# Nanobody variants against a Pyrodictiaceae flavin reductase family protein

Target sequence: MVYTRVAQENLYKLFHPRPVYIVAAGTPEKHSFMAIAWLSPLSEDPPRIMAAFGKESFTYQLIKEHGVFSVNILDVKEYEFIFKAGTVSGKDVDKEKLLGAKLVYTDTGAPRLEKPEPIAWVEAKVFKILDDVAEDVDLVIADILAAYAKPKLFNERYGWVLKEARIPLHVSGRVFTTISGFYMARG

Starting nanobody (VHH): QVQLVETGGGLVQPGGSLRLSCTASGFTFSRYWMNWVRQAPGKGLEWLSRISQSGTYTKYADSVKGRFTISRDNAKNTLYLQMNSLQPDDTAVYFCARDHFAESFPPGDLDSWGQGTQVTVSS

This is the structural model for those sequences.
Amino acid sequence: MVYTRVAQENLYKLFHPRPVYIVAAGTPEKHSFMAIAWLSPLSEDPPRIMAAFGKESFTYQLIKEHGVFSVNILDVKEYEFIFKAGTVSGKDVDKEKLLGAKLVYTDTGAPRLEKPEPIAWVEAKVFKILDDVAEDVDLVIADILAAYAKPKLFNERYGWVLKEARIPLHVSGRVFTTISGFYMARG
Amino acid sequence: QVQLVETGGGLVQPGGSLRLSCTASGFTFSRYWMNWVRQAPGKGLEWLSRISQSGTYTKYADSVKGRFTISRDNAKNTLYLQMNSLQPDDTAVYFCARDHFAESFPPGDLDSWGQGTQVTVSS
Repeated sequence: MVYTRVAQENLYKLFHPRPVYIVAAGTPEKHSFMAIAWLSPLSEDPPRIMAAFGKESFTYQLIKEHGVFSVNILDVKEYEFIFKAGTVSGKDVDKEKLLGAKLVYTDTGAPRLEKPEPIAWVEAKVFKILDDVAEDVDLVIADILAAYAKPKLFNERYGWVLKEARIPLHVSGRVFTTISGFYMARG
Repeated sequence: QVQLVETGGGLVQPGGSLRLSCTASGFTFSRYWMNWVRQAPGKGLEWLSRISQSGTYTKYADSVKGRFTISRDNAKNTLYLQMNSLQPDDTAVYFCARDHFAESFPPGDLDSWGQGTQVTVSS
């Protein structure tokens, strides 16, 4: 047999590795952040992203409550922080203090990471939530209001300067990787 | 320190029922997905079921669907497994286990385990 059947609990792994980001939401009084890999561009006009959030995630509760959030892109050297951000809920604990992070607040009022320092960050506003497409997650569609990137790491013609910007990719569980090579199509 | 203690195992005849309990301490129980896993003699680990933080979402392995029910009582820091229509091939040590991730998707690895409780199904 040329192929083997993939068990249901492993199906998502076929679509990893994927870029992994930090999403932050809330207010100075009540805030949280989390790691997310199930986030993708959706549209250029208007500029939109889509993201799947666990229905019971505390960070997602804050996103629903406030309607705005940030997406923070880190270098893969921060993989331990990214992992820990996903393992601790901010509901009863100050994750900023616990993980040694620092948040600052953007023009929308949403927090974004200052430390660890992101290589890019995005201001997002919820456009639509689909809460009836799955039992375990909701699909959030959000407008990109603004985005900022370090100029030496992001080339507006070609995107990330991959030798310098090591985009974290989540494989599964505790395993992260980054891009080590690239190919250019000619034909 | 994370602790998970399983109880309620024992000897039961085929077709019988048992209810397992898992008491948690050393972490905020209500923040974590919880799981049941078993290991039959001489075999590898088999995942059986998981339950979300509030208990509103559950998932079962095909081998136990319809016969086993996972539930939780967050006020008592306790996870349950109701096992009905037990058969000899359900004989195993049963473990409760905490999911590694409290918030992010996809779910992480199971990182904390109890000592297990023996279930034996035989005439």

Residues are numbered sequentially along each chain, without an antibody numbering scheme. All structures and outcomes were computed rather than measured, and real binding may differ.

In the starting complex, the binder's CDR3 lay along target residues F83 to V88 and reached the target's aromatic Y12 and W38. CDR2 gathered hydrogen bond donors around target E56, while CDR1 met the target loop containing K91 and D92. This design was the first lead, and each variant was made from, and compared with, the current lead.

Variant 1. The mutation was F to H at position 101 in CDR3, where phenylalanine had rested against target F83, G86 and T87. Predicted affinity was essentially unchanged, and F101 stayed. Histidine only grazed target G86, suggesting that the fuller packing was not essential.

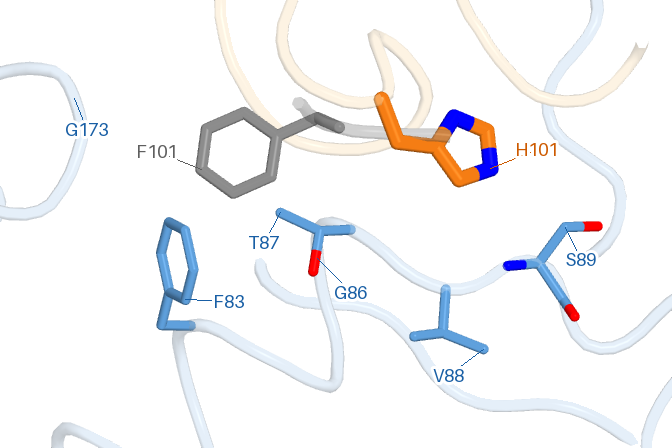
F to H at position 101, with the old side chain gray, the new one orange, and target residues including F83, G86 and T87 blue. Here and below, any dashes link polar atoms that lie close in one sampled model; the description keeps to bonds found in a majority of the models.

Variant 2. CDR2 received S to P at position 54 and Y to R at position 57. S54 had hydrogen bonded to target E56 through both backbone and side chain, and Y57 had lain against target E135 and D136. The pair was computed to be strongly unfavorable. No reliable binding pose emerged. Proline lacks both of serine's donors, a plausible cause, although arginine may have contributed.

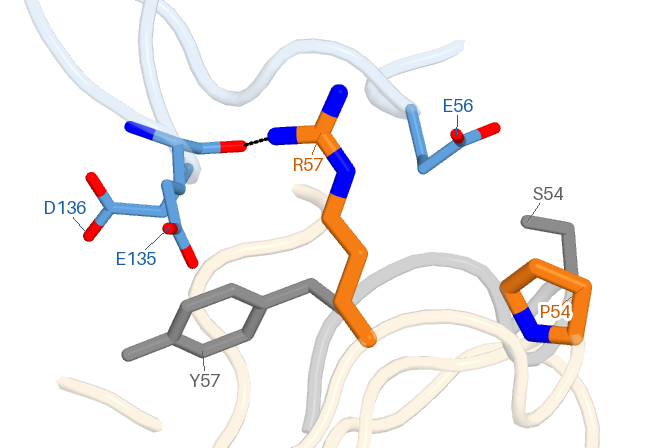
S to P at position 54 and Y to R at position 57, with target E56, E135 and D136.

Variant 3. A to S at position 102 accompanied P to I at position 106. A102 had shared a backbone hydrogen bond with target G86 and touched V88, while P106 had met target Y12 and W38. Predicted affinity was far lower. The binder's placement was uncertain, and neither mutation could be singled out.

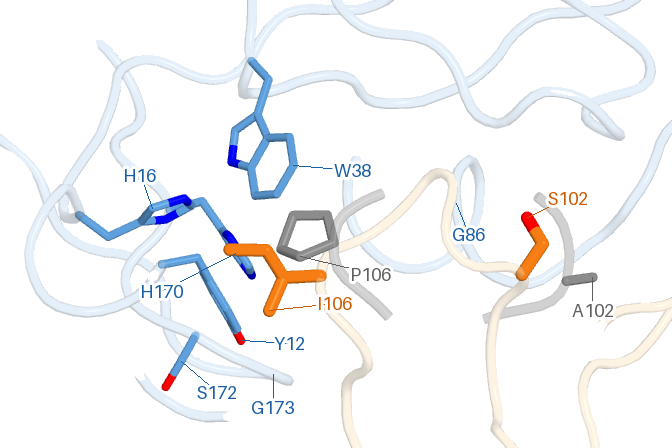
A to S at position 102 and P to I at position 106, overlaid on the earlier pose with target Y12, W38 and G86.

Variant 4. P to S at position 106 alone replaced the ring beside target Y12 and W38. This was predicted to impair binding. Serine's contacts could not be assigned, but a small polar residue may suit those aromatics poorly.

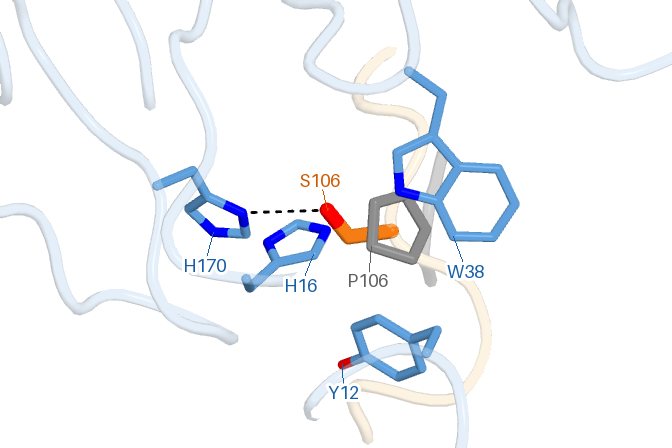
P to S at position 106, with target Y12, H16 and W38.

Variant 5. K to T at position 59 came with F to Q at position 101. The lysine had touched target Q8, and the phenylalanine target F83, G86 and T87. Computed affinity fell sharply, and no dependable pose remained. Since histidine had been tolerated at 101, a flat ring might matter there, but losing K59 could also have been responsible.

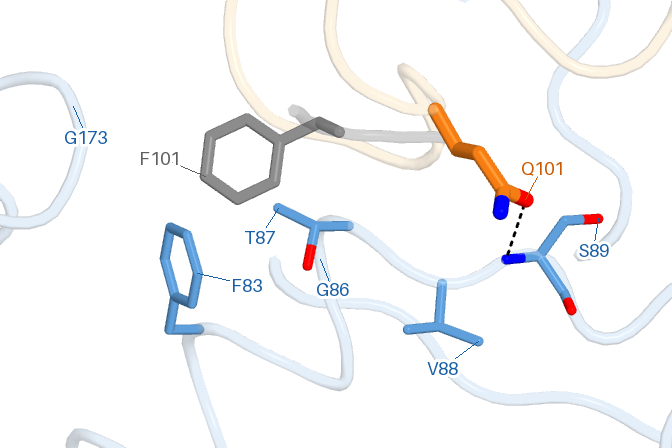
F to Q at position 101, with target F83, G86 and T87.

Variant 6. P to L at position 106 exchanged the partner of target Y12 and W38 for a larger nonpolar residue. The mutation was computed to be unfavorable, with the pose unresolved. As both serine and leucine fell short, proline's compact shape or backbone restraint probably mattered more than hydrophobicity alone.

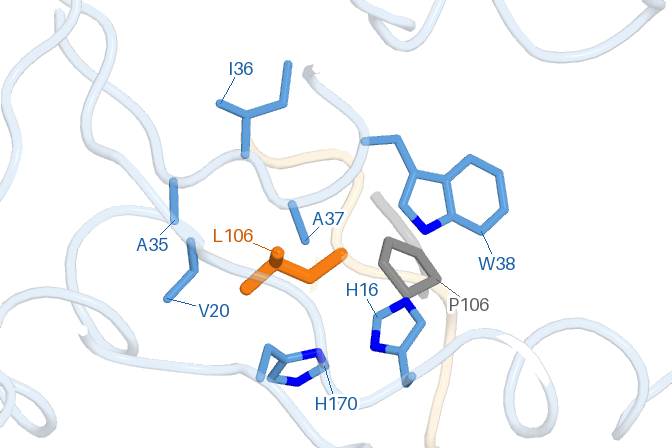
P to L at position 106, with target H16, W38 and H170.

Variant 7. The mutations were E to V at position 103 and F to K at position 105. E103 had hydrogen bonded to target S57, T59 and G86, and F105 had covered target G54 and V137. Together they were predicted to impair binding severely. No trustworthy contacts were available, but valine lacks glutamate's side-chain acceptors, and lysine would bring charge to a nonpolar patch.

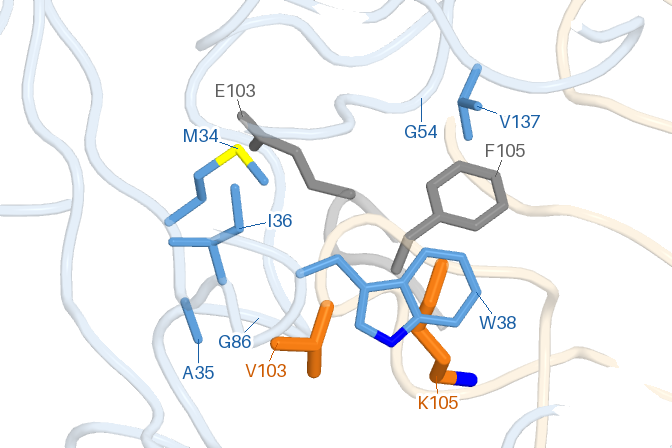
E to V at position 103 and F to K at position 105, overlaid on the earlier pose with target M34, G54 and V137.

Variant 8. R to D at position 31 reversed a CDR1 charge. Arginine had touched target S89 and formed a salt bridge with target D92, while lying against the target's positive K91. Predicted affinity was higher, and this became the current lead. D31 kept the S89 contact and paired with K91, probably turning repulsion into attraction. Binder E103 also gained a hydrogen bond to the backbone of target G90.

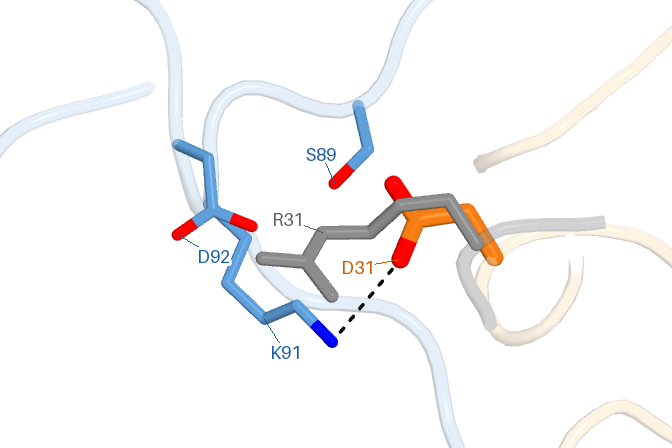
R to D at position 31, with target S89, K91 and D92.

Variant 9. D to N at position 31 and E to S at position 103 replaced two acids. D31 had paired with target K91, and E103 had hydrogen bonded to target F58, T59, G86 and G90. The combination was computed to be highly unfavorable. The binder could not be placed reliably, and the loss of either carboxylate might have contributed.

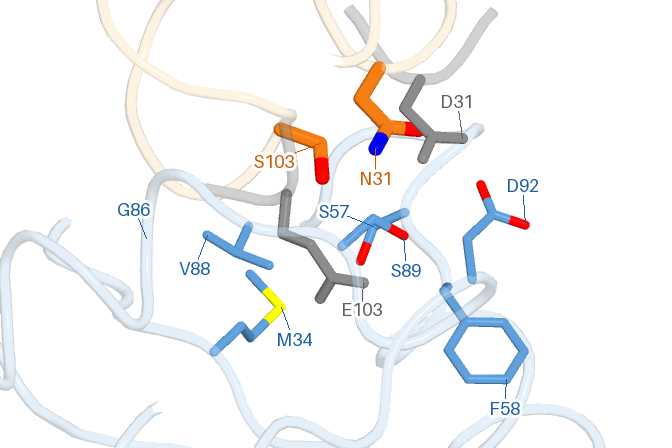
D to N at position 31 and E to S at position 103, with target M34, F58, S89 and D92.

Variant 10. H to L at position 100 was combined with A to V at position 102. H100 had touched target F83, and A102 had bonded to target G86, backbone to backbone. The pair was predicted to improve binding, and both were carried forward. L100 contacted target F83, T87, G173 and R174, while V102 kept the backbone bond and met target T87, V88 and S89. Binder D109 gained a hydrogen bond to target Y12, though binder E103 and S104 lost some contacts. Fuller packing by either new residue was a likely explanation.

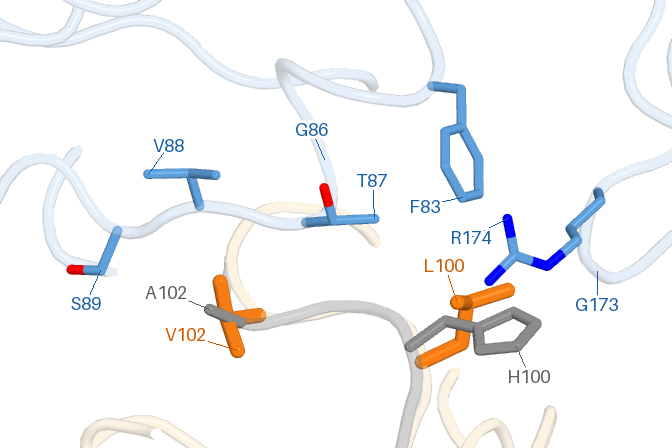
H to L at position 100 and A to V at position 102, with target F83, T87, V88 and R174.

Variant 11. L to N at position 100 was paired with F to H at position 105. Leucine had sat among target F83, T87, G173 and R174, and phenylalanine against target W38, G54 and V137. Predicted affinity dropped. N100 made only glancing contacts, and H105 lost target G54 while gaining a backbone bond to target A37. Reduced nonpolar packing at either position may have been the cost.

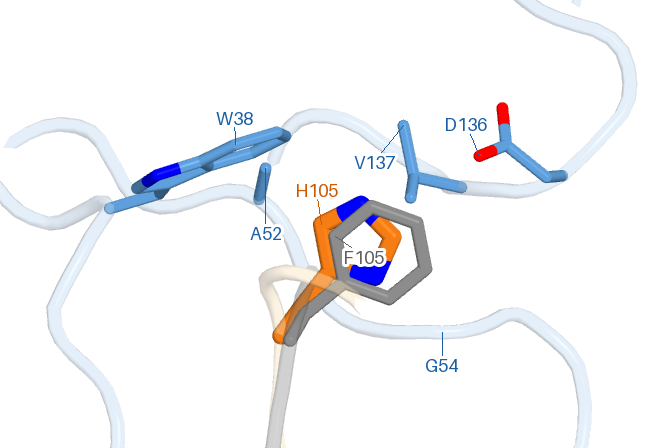
F to H at position 105, with target W38, G54 and V137.

Variant 12. D to N at position 31 and E to S at position 103 recurred on the current lead. Here D31 had paired with target K91, and E103 had hydrogen bonded to target A35, S57, F58, T59 and G86. The computed effect was unfavorable. N31 traded the salt bridge for a hydrogen bond to target D92, and S103 merely touched target M34. Either loss could have mattered.

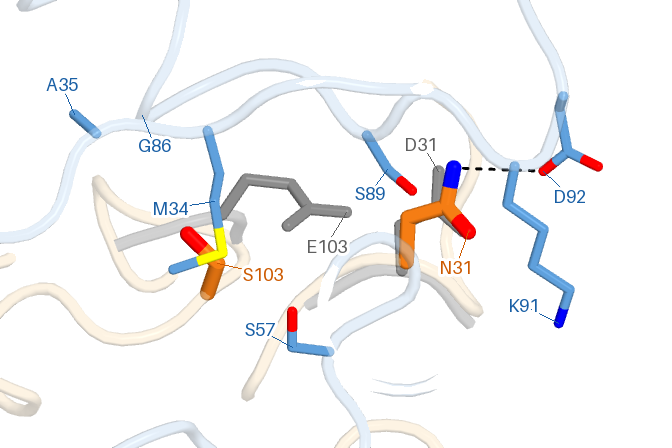
D to N at position 31 and E to S at position 103, with target M34, K91 and D92.

Variant 13. E to S at position 103 was made alone, replacing the carboxylate held by target S57, F58 and T59. Predicted affinity was lower even with D31 intact. Serine retained only the contact with target M34, apparently being too short to reach glutamate's hydrogen bond partners.

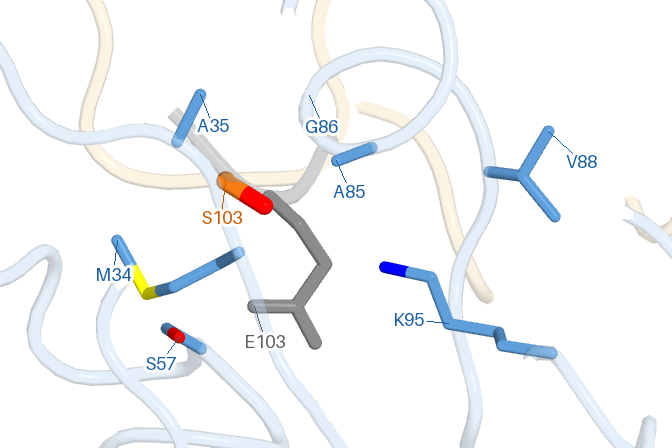
E to S at position 103, with target M34, S57 and G86.

Variant 14. S to R at position 52 joined P to S at position 106. S52 had hydrogen bonded to target E56, and P106 had nestled against target Y12, H16 and W38. The mutations were predicted to impair binding. R52 touched target E56 but bonded instead to the backbone of target E135, while S106 bonded to target Y12. These new hydrogen bonds seemingly did not repay what was lost.

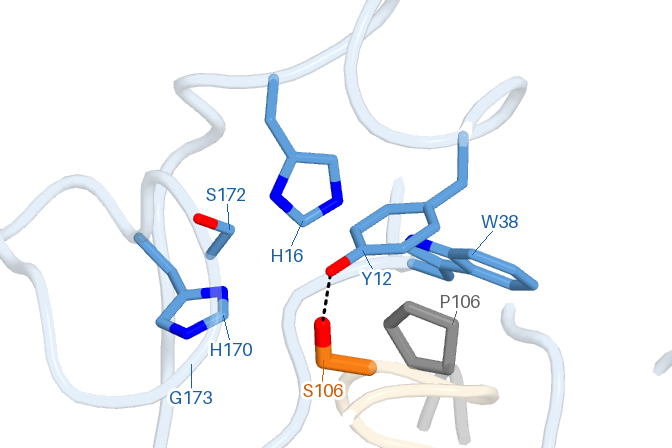
P to S at position 106, with target Y12, H16 and W38.

Variant 15. F to N at position 105 replaced the ring lying against target W38, G54 and V137. This was computed to be unfavorable. N105 still touched W38 and hydrogen bonded to the target backbone at A35, A37 and A52, but lost G54 and V137. Nonpolar bulk appeared to be worth more here than additional hydrogen bonds.

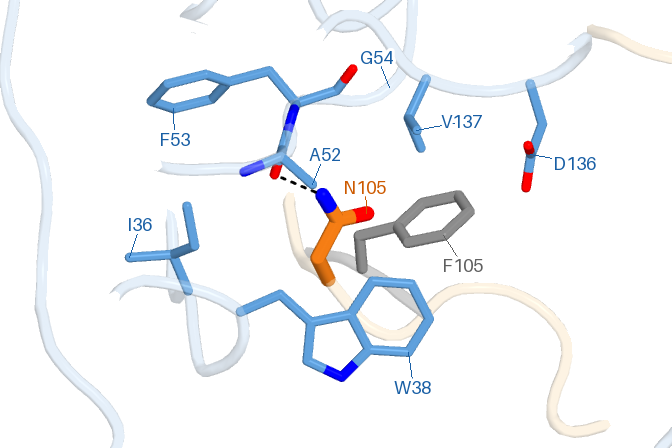
F to N at position 105, with target W38, A52, G54 and V137.

Variant 16. V to A at position 102 came with D to Y at position 109. Valine had touched target T87, V88 and S89, and aspartate had hydrogen bonded to target Y12 and G173. Predicted affinity rose, making this the current lead. Y109 kept a hydrogen bond to target Y12 and spread across target Y12, K13, S172 and G173. A102 retained its backbone bond but lost target T87. The tyrosine's broader contact offered a plausible reason, though neither mutation was tested alone.

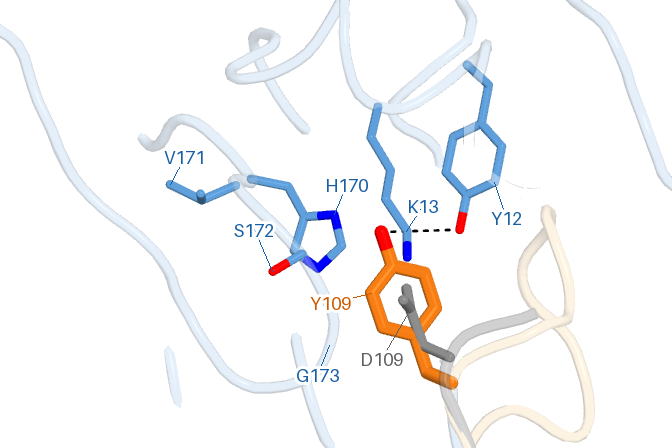
D to Y at position 109, with target Y12, K13, S172 and G173.

Variant 17. CDR2 received Q to Y at position 53 and Y to D at position 57. Q53 had touched target E56, and Y57 target E135 and D136. Predicted affinity was much lower, and the pose was too uncertain to interpret. Aspartate may have been repelled by those acids, or tyrosine may have crowded target E56.

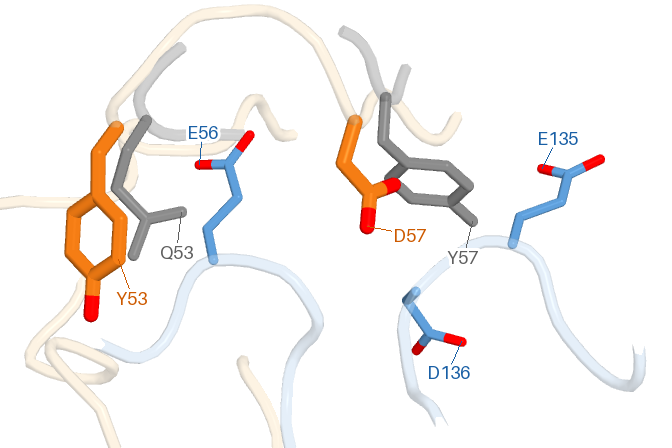
Q to Y at position 53 and Y to D at position 57, with target E56, E135 and D136.

The best design overall was variant 16, which differed from the start by R to D at position 31, H to L at position 100 and D to Y at position 109. Its predicted binding was far better than the starting design's, with moderate confidence in the modelled interface.

Final sequence: QVQLVETGGGLVQPGGSLRLSCTASGFTFSDYWMNWVRQAPGKGLEWLSRISQSGTYTKYADSVKGRFTISRDNAKNTLYLQMNSLQPDDTAVYFCARDLFAESFPPGYLDSWGQGTQVTVSS

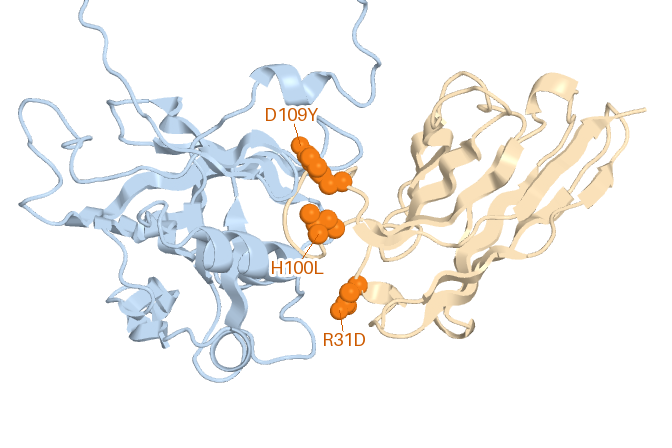
The final complex, with the target pale blue, the binder pale orange and side chains that differ from the start as orange spheres.

The predictions favored an interface carried largely by CDR3. Its clearest preferences were glutamate at 103, reaching the donors of target S57 to T59, a nonpolar ring at 105 against target W38, G54 and V137, and proline at 106 beside target Y12 and W38. Leucine at 100 and tyrosine at 109 broadened the packing, although each arrived with a second mutation. Position 101 accepted phenylalanine or histidine, and either alanine or valine at 102 preserved the backbone bond to target G86.

Outside CDR3, the predictions favored an acid at binder position 31 facing target K91. On evidence from paired mutations only, they also favored keeping small hydroxyl residues at 52 and 54 around target E56, and tyrosine at 57 against target E135 and D136. They argued against shortening E103, replacing P106, or trading nonpolar packing for polar side chains, even where new hydrogen bonds formed.